# A minibinder against the toxin RelE

The target is RelE, the toxin of a bacterial addiction module, or toxin–antitoxin pair.

Target sequence: MEQSTRFAKAKRRLPSRGQLTLDKEIKRLIENPLIGEMKVGALKGVRVLKFKLGSLQLLMAYMFNERRNVIELLDVGPHENFYRDLASYVQER

The site centres on a RelE loop running from Glu37 to Lys44. Around it lie Arg47, Lys50, Lys52 and Gln57 on strands, His79 in another loop and Tyr83 in a helix. The binder is a miniprotein of 77 residues.

Starting binder sequence: MILEATLNEDGRATVELLPPGEPPIYTAELTEEQAIELLRRVAKAFGQPDDAGEVYASDGSALAEAVLRLIEEIRAQ

Folding the sequences together gives this model.
Amino acid sequence: MEQSTRFAKAKRRLPSRGQLTLDKEIKRLIENPLIGEMKVGALKGVRVLKFKLGSLQLLMAYMFNERRNVIELLDVGPHENFYRDLASYVQER
Amino acid sequence: MILEATLNEDGRATVELLPPGEPPIYTAELTEEQAIELLRRVAKAFGQPDDAGEVYASDGSALAEAVLRLIEEIRAQ
Repeated sequence: MEQSTRFAKAKRRLPSRGQLTLDKEIKRLIENPLIGEMKVGALKGVRVLKFKLGSLQLLMAYMFNERRNVIELLDVGPHENFYRDLASYVQER
Repeated sequence: MILEATLNEDGRATVELLPPGEPPIYTAELTEEQAIELLRRVAKAFGQPDDAGEVYASDGSALAEAVLRLIEEIRAQ
């Protein structure tokens, strides 16, 4: 498993309970890398796993290279502007 | 209200209408190409970028009406 600097920064901004919840979701992802839904269009190749922190829905974006069996964590955050910001990031990296 | 499209394992696409953070109120299956076209046309109608795989609208009724109409048109092509 690999994580981007962007993902690491986003994780650190979560409260401690949110970081623990995210760690549990990451374990689910490791057990089944296809659990997140793949986006269409410009973000094709990116998968998103949705999860709750209390009443808040968070999105975890990642890529899964099936050939290498490698998960790359890209971003985590609430829905507002998530995909627009992610599209910009993916295009620039 | 959000229109969202995701690619299924079989290569088709699922489109959904949902309030943020809630279960979908409408779901349909389209080809990948049909789903991309739906997103493009709905995004244009609501003045939004079409490159994020979703369209958001504060007027959920307007979004739902446009999506249902456009799905019928796209399937008829």

All structures and binding outcomes here come from computer prediction, and none has been measured at the bench. Each round makes one substitution in the parent, meaning the best design so far, and compares the variant with it.

## The binder's strands and the loop between them

What does L18E do in the binder's second strand? Leu18 only grazes the target's Lys50. The variant is predicted to bind about as well as the parent, which is kept. Glu18 does form a salt bridge with Lys50, but the cost of taking charged groups out of water may cancel the attraction.

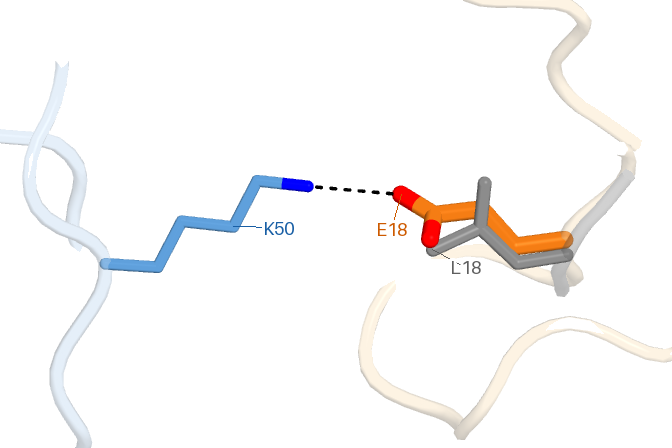
L18E beside the target's Lys50, with the old side chain gray, the new one orange and target residues blue, as in all the close-ups. Here and below, any dashes link polar atoms that lie close in one sampled model; some don't hold up in repeat predictions, and the text doesn't count them.

How does the first strand respond to T6D? The binder's Thr6 rests against the target's Glu37. Predicted binding is essentially unchanged, and threonine stays. Asp6 still lies against Glu37 and adds a salt bridge to the target's Lys39. It also puts one negative charge beside another, so attraction and repulsion plausibly offset each other.

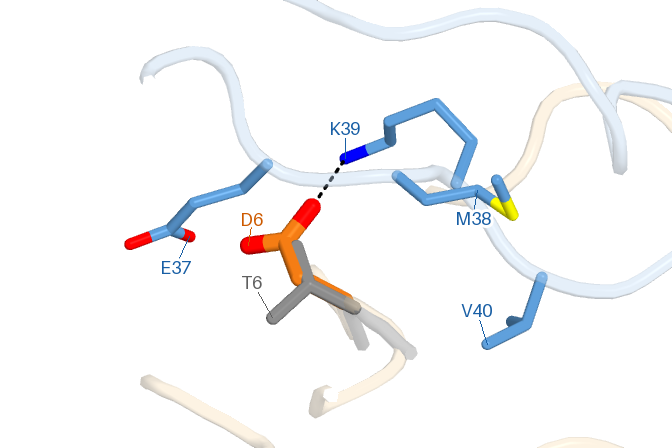
T6D with the target's Glu37, Met38, Lys39 and Val40.

What happens with L7F, one position along? The binder's Leu7 lies against the target's Met38, and their backbones share a hydrogen bond. The variant is expected to be a far weaker binder and is dropped. It has no reliable placement on RelE, so its contacts are unknown. A rigid aromatic ring may not fit where the backbones must come so close.

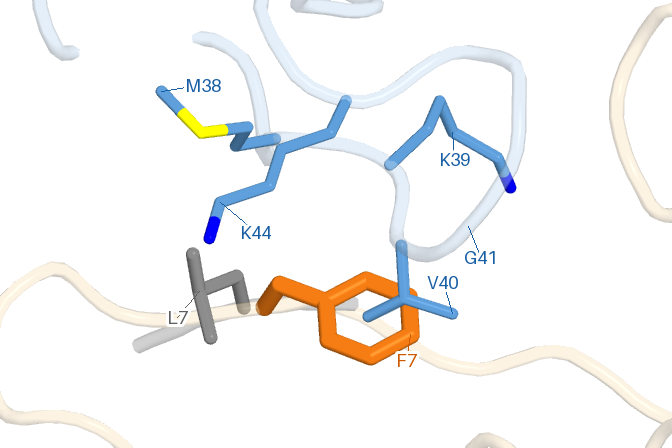
L7F laid onto the parent's pose, with the target's Met38, Lys39, Val40, Gly41 and Lys44.

And L7V at the same position? It replaces the same leucine, with its side-chain contact and backbone hydrogen bond to the target's Met38. This variant is predicted to bind much more weakly, again with no trustworthy arrangement of the complex, and Leu7 stays. Since a larger and a smaller hydrophobic residue both fare badly, the position seems to need leucine's particular reach and shape.

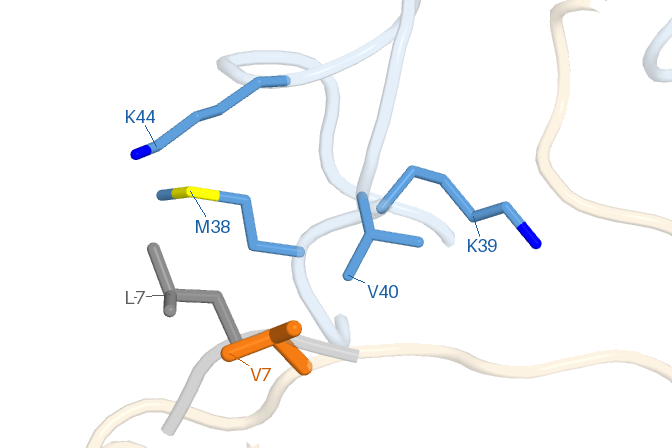
L7V with the target's Met38, Lys39, Val40 and Lys44.

What comes of E9D in the following loop? The binder's Glu9 makes a salt bridge with the target's Arg47. Expected binding holds about level, and the parent is retained. Asp9, shorter by one carbon, only brushes Arg47, which suggests that this salt bridge contributes little.

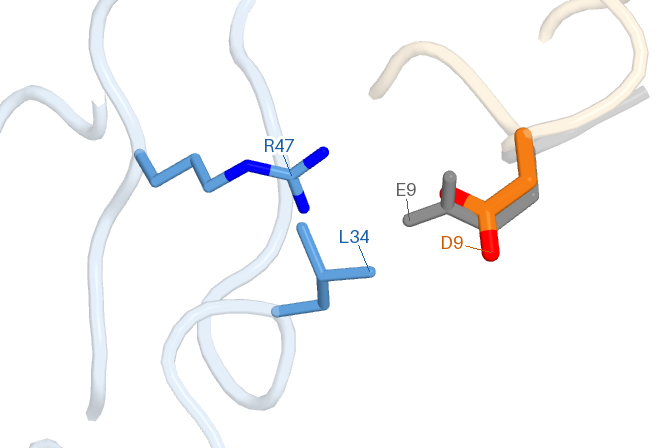
E9D with the target's Leu34 and Arg47.

## Around the target's Val40 and Lys39

How does L39Y fare in the binder's first helix? Leu39 makes only glancing contact with the target's Val40. The variant is predicted to bind much as the parent does and is not carried forward. Tyr39 finds no lasting partner on RelE, although the binder's Leu7 now touches Val40. The position is probably too peripheral for a larger ring to help.

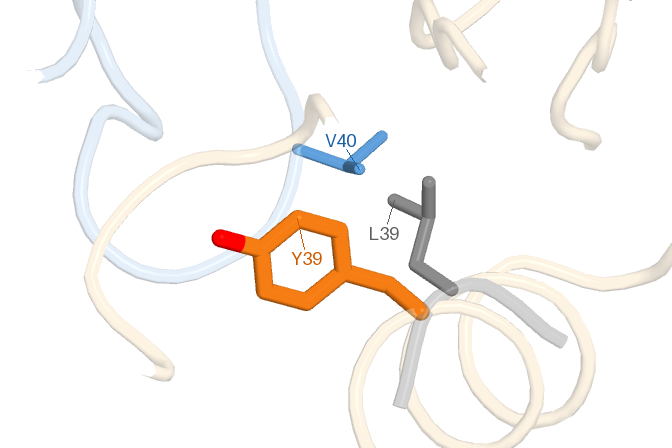
L39Y near the target's Val40.

What is the effect of E4Y in the first strand? The binder's Glu4 forms salt bridges with the target's Lys39 and Lys50, while sitting near the like-charged Glu37. A far weaker binder is expected, so Glu4 remains. The variant settles into no dependable position on RelE. Losing the charge that pairs with these lysines is a likely cause, though tyrosine's bulk could also matter.

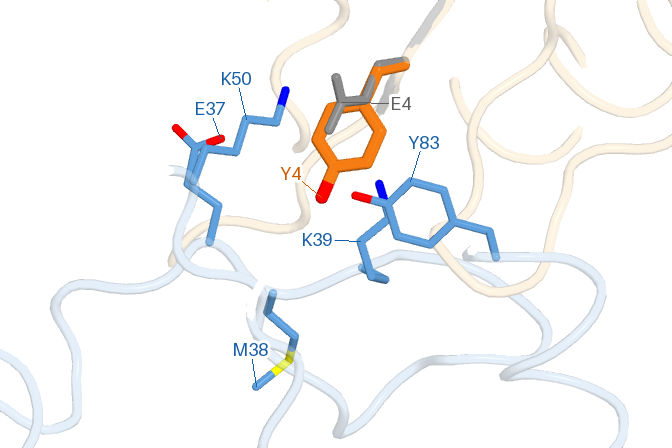
E4Y laid onto the parent's pose, with the target's Glu37, Met38, Lys39, Lys50 and Tyr83.

Where does I36V leave the binder? Ile36, in the first helix, covers the target's Val40 and Gly41. Predicted binding barely moves, and isoleucine is kept. Val36 holds on to Val40 but no longer reaches Gly41, so that extra reach appears dispensable.

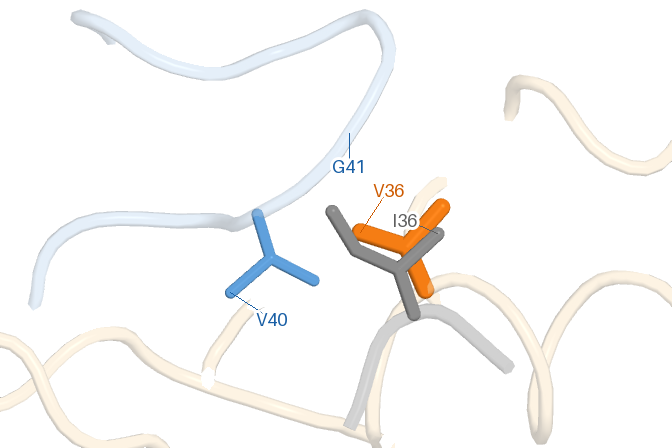
I36V with the target's Val40 and Gly41.

## The binder's loops near Tyr83 and His79

What does G53Q bring to the loop after the first helix? The binder's Gly53, with no side chain, just skims the target's Lys39 and Val40. The variant is predicted to bind more tightly and becomes the parent. Gln53 hydrogen-bonds to the backbone of Val40 and nestles against the target's Leu43 and Tyr83, while the binder's Ala52 loses touch with Tyr83. Glutamine seems to fill unused space, its carbon chain supplying packing and its amide a polar anchor.

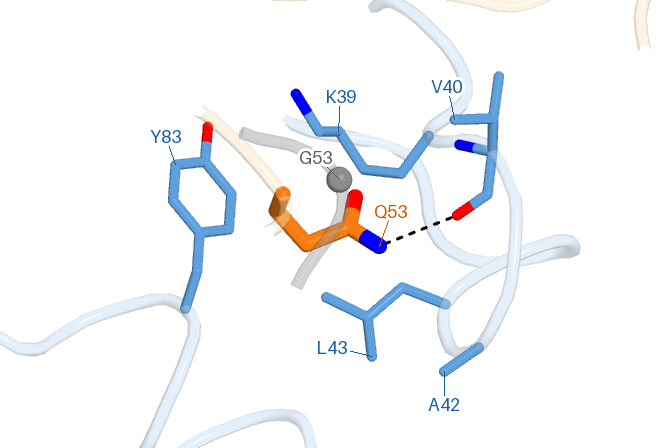
G53Q with the target's Lys39, Val40, Ala42, Leu43 and Tyr83.

How about D51T in the same loop? The binder's Asp51 has no persistent contact with RelE. The variant is expected to be a weaker binder and is set aside. Thr51 makes no lasting contact either, and elsewhere the binder's Glu9 loses its salt bridge to the target's Arg47. That hardly explains the result, given how little E9D mattered. Aspartate may help shape the loop or supply useful overall charge.

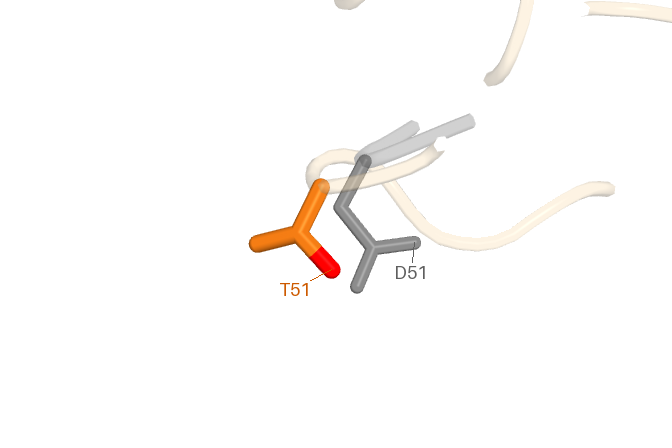
D51T, with no target residue close enough to be drawn.

What follows from P20I, in the loop after the second strand? The binder's Pro20 does not touch RelE consistently. Tighter binding is predicted, and Ile20 joins Gln53 in the new parent. Isoleucine leans on the target's His79, and the backbone of the binder's Gly21 gains a hydrogen bond to the target's Gln57. The gain may come from the added packing, from freeing the backbone of proline's ring, or from both.

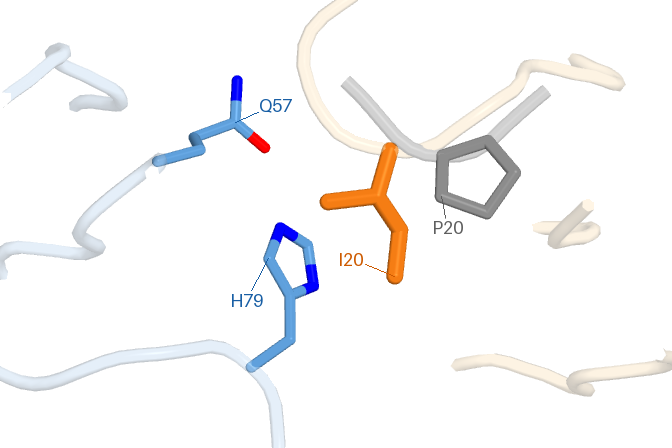
P20I with the target's Gln57 and His79.

How does Q53S compare? In this parent, Gln53 lies against the target's Lys39, Leu43 and Tyr83 and hydrogen-bonds to the Val40 backbone. The variant is predicted to bind more weakly, so glutamine stays. Ser53 only skims those side chains and lacks the hydrogen bond. The binder's Glu54 picks up packing against the target's His79, but the link from the binder's Gly21 to the target's Gln57 goes. Serine, like glycine, is probably too short to fill the space.

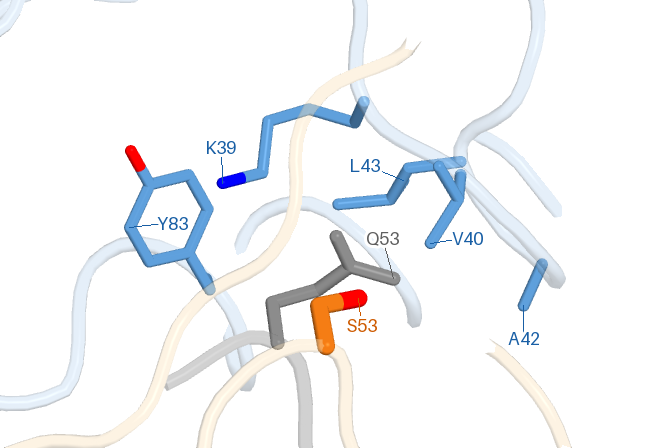
Q53S with the target's Lys39, Val40, Ala42, Leu43 and Tyr83.

## Strands and loops along the Lys39 and Lys50 surface

What does T6I make of the first strand? The binder's Thr6 still rests on the target's Glu37. The variant is expected to be a stronger binder and takes over as parent. Ile6 touches the same residue, and the binder's Glu4 sits close to the like-charged Glu37, so the contacts do not explain the gain. Isoleucine suits strands and may cover the carbon portion of Glu37 better than threonine or aspartate does.

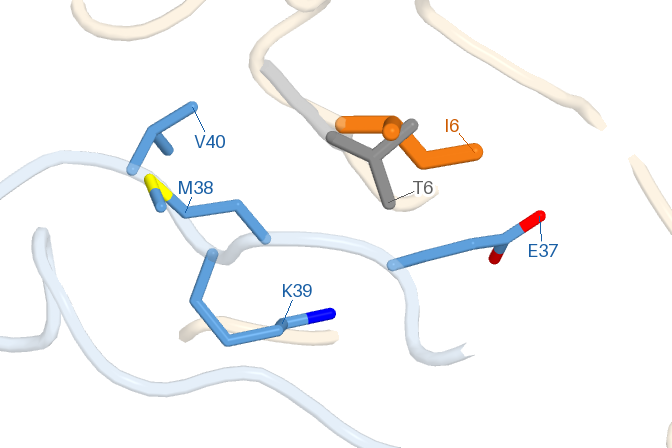
T6I with the target's Glu37, Met38, Lys39 and Val40.

What about L18D in the second strand? The binder's Leu18 remains in faint contact with the target's Lys50. Binding is predicted to be weaker, and leucine is retained. The loss comes although Asp18 forms a salt bridge with Lys50 and the binder's Glu4 is no longer close to the target's Glu37. Glutamate made the same bridge in an earlier parent without benefit, so the pairing seems worth little, and aspartate's poor fit to strands may tip the balance.

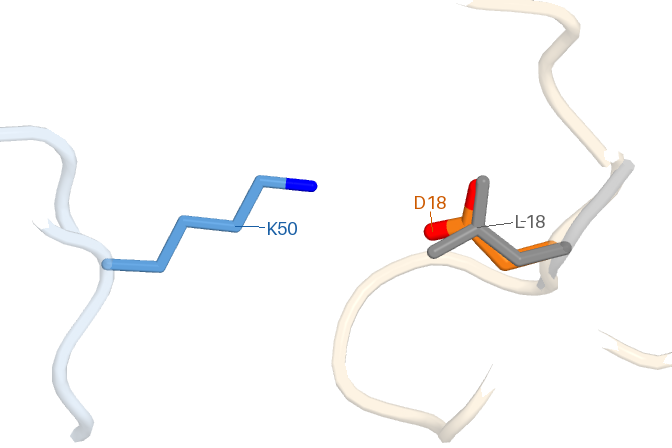
L18D beside the target's Lys50.

How does the binder take the loop substitution E54K? Glu54 hydrogen-bonds to the target's His79 and presses against both His79 and Tyr83. The variant is predicted to bind far more weakly and is discarded. No convincing complex emerges for it. Reversing the charge probably sacrifices the hydrogen bond and brings a positive group near the target's Lys39 and Lys50.

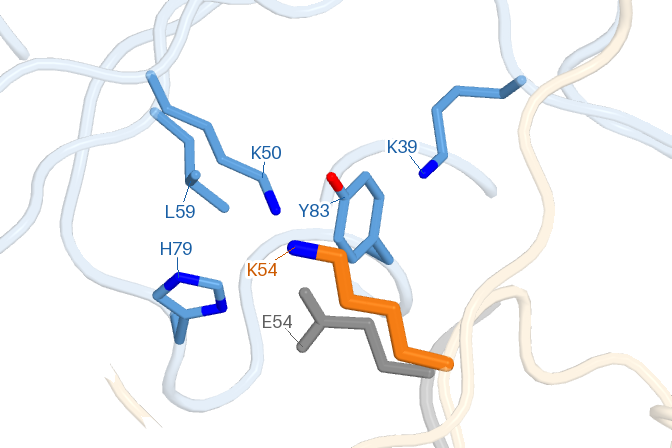
E54K laid onto the parent's pose, with the target's Lys39, Lys50, Leu59, His79 and Tyr83.

What changes with Q53E, which swaps an amide for an acid? The binder's Gln53 contacts the target's Lys39, Leu43 and Tyr83 and hydrogen-bonds to the Val40 backbone. A weaker binder is expected, and Gln53 is kept. Glu53 still meets Leu43 and Tyr83, but hydrogen-bonds to the backbone of the target's Ala42 and Leu43 instead. The bond between the binder's Gly21 and the target's Gln57 also disappears. Length alone seems insufficient: glutamate cannot donate a side-chain hydrogen bond, and its charge may be costly to bury.

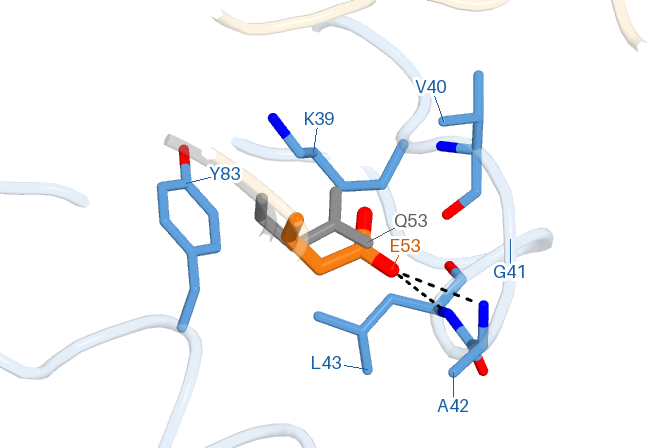
Q53E with the target's Lys39, Val40, Gly41, Ala42, Leu43 and Tyr83.

What results from A5L in the first strand? The binder's Ala5 sits against the target's Val40. The variant is expected to be a much weaker binder, so alanine stays. Its position on RelE is too uncertain for contacts to be read. There is probably little room here, and leucine may push the strand away from the target's loop or crowd the binder's own core.

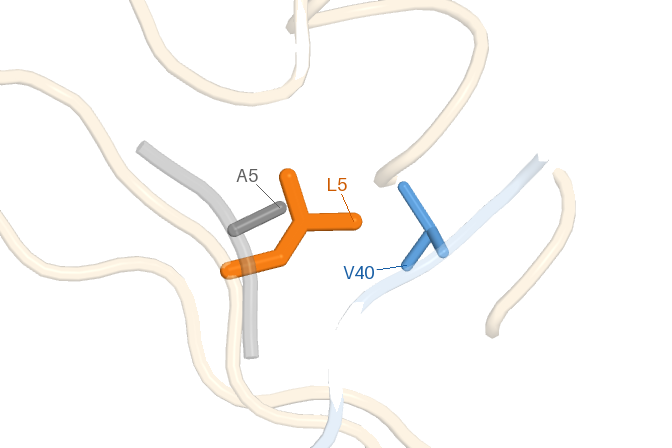
A5L beside the target's Val40.

## The interface as a whole

The best design carries T6I, P20I and G53Q. It is predicted to bind far more tightly than the starting design, with a confidently modelled interface.

Final binder sequence: MILEAILNEDGRATVELLPIGEPPIYTAELTEEQAIELLRRVAKAFGQPDDAQEVYASDGSALAEAVLRLIEEIRAQ

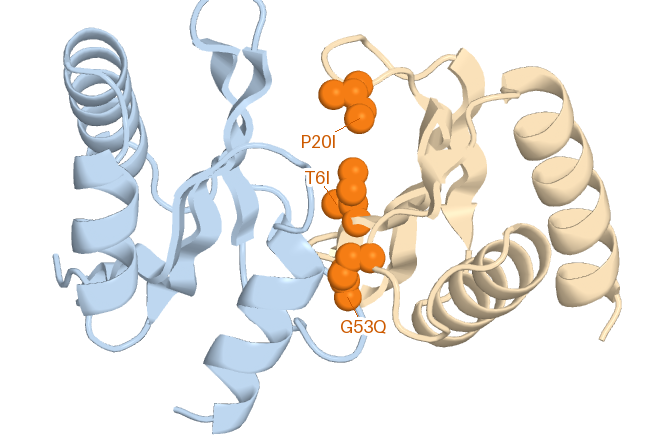
The whole final complex, with the target pale blue, the binder pale orange and the side chains that differ from the start as orange spheres.

The predictions favor a binder whose first strand fits closely along RelE's Glu37–Val40 stretch. That means an acidic Glu4 for the target's Lys39 and Lys50, a small Ala5 against Val40, a branched hydrophobic Ile6 on Glu37, and Leu7 paired with Met38.

In the binder's loops, they favor a long, neutral Gln53 that reaches the target's Val40 backbone, Leu43 and Tyr83, along with an acidic Glu54 and a hydrophobic Ile20 at the target's His79. Asp51 is worth keeping despite its lack of steady contact. Binder positions 9, 36 and 39 tolerate the substitutions tried.

The predictions argue against extra bulk at binder position 5, resizing Leu7, an aromatic residue at 4, a positive charge at 54, and a short or acidic side chain at 53. New salt bridges from positions 6 and 18 bring no predicted gain, so on this lysine-rich surface the better prospect is to preserve Glu4 and Glu54 and improve the fit around them.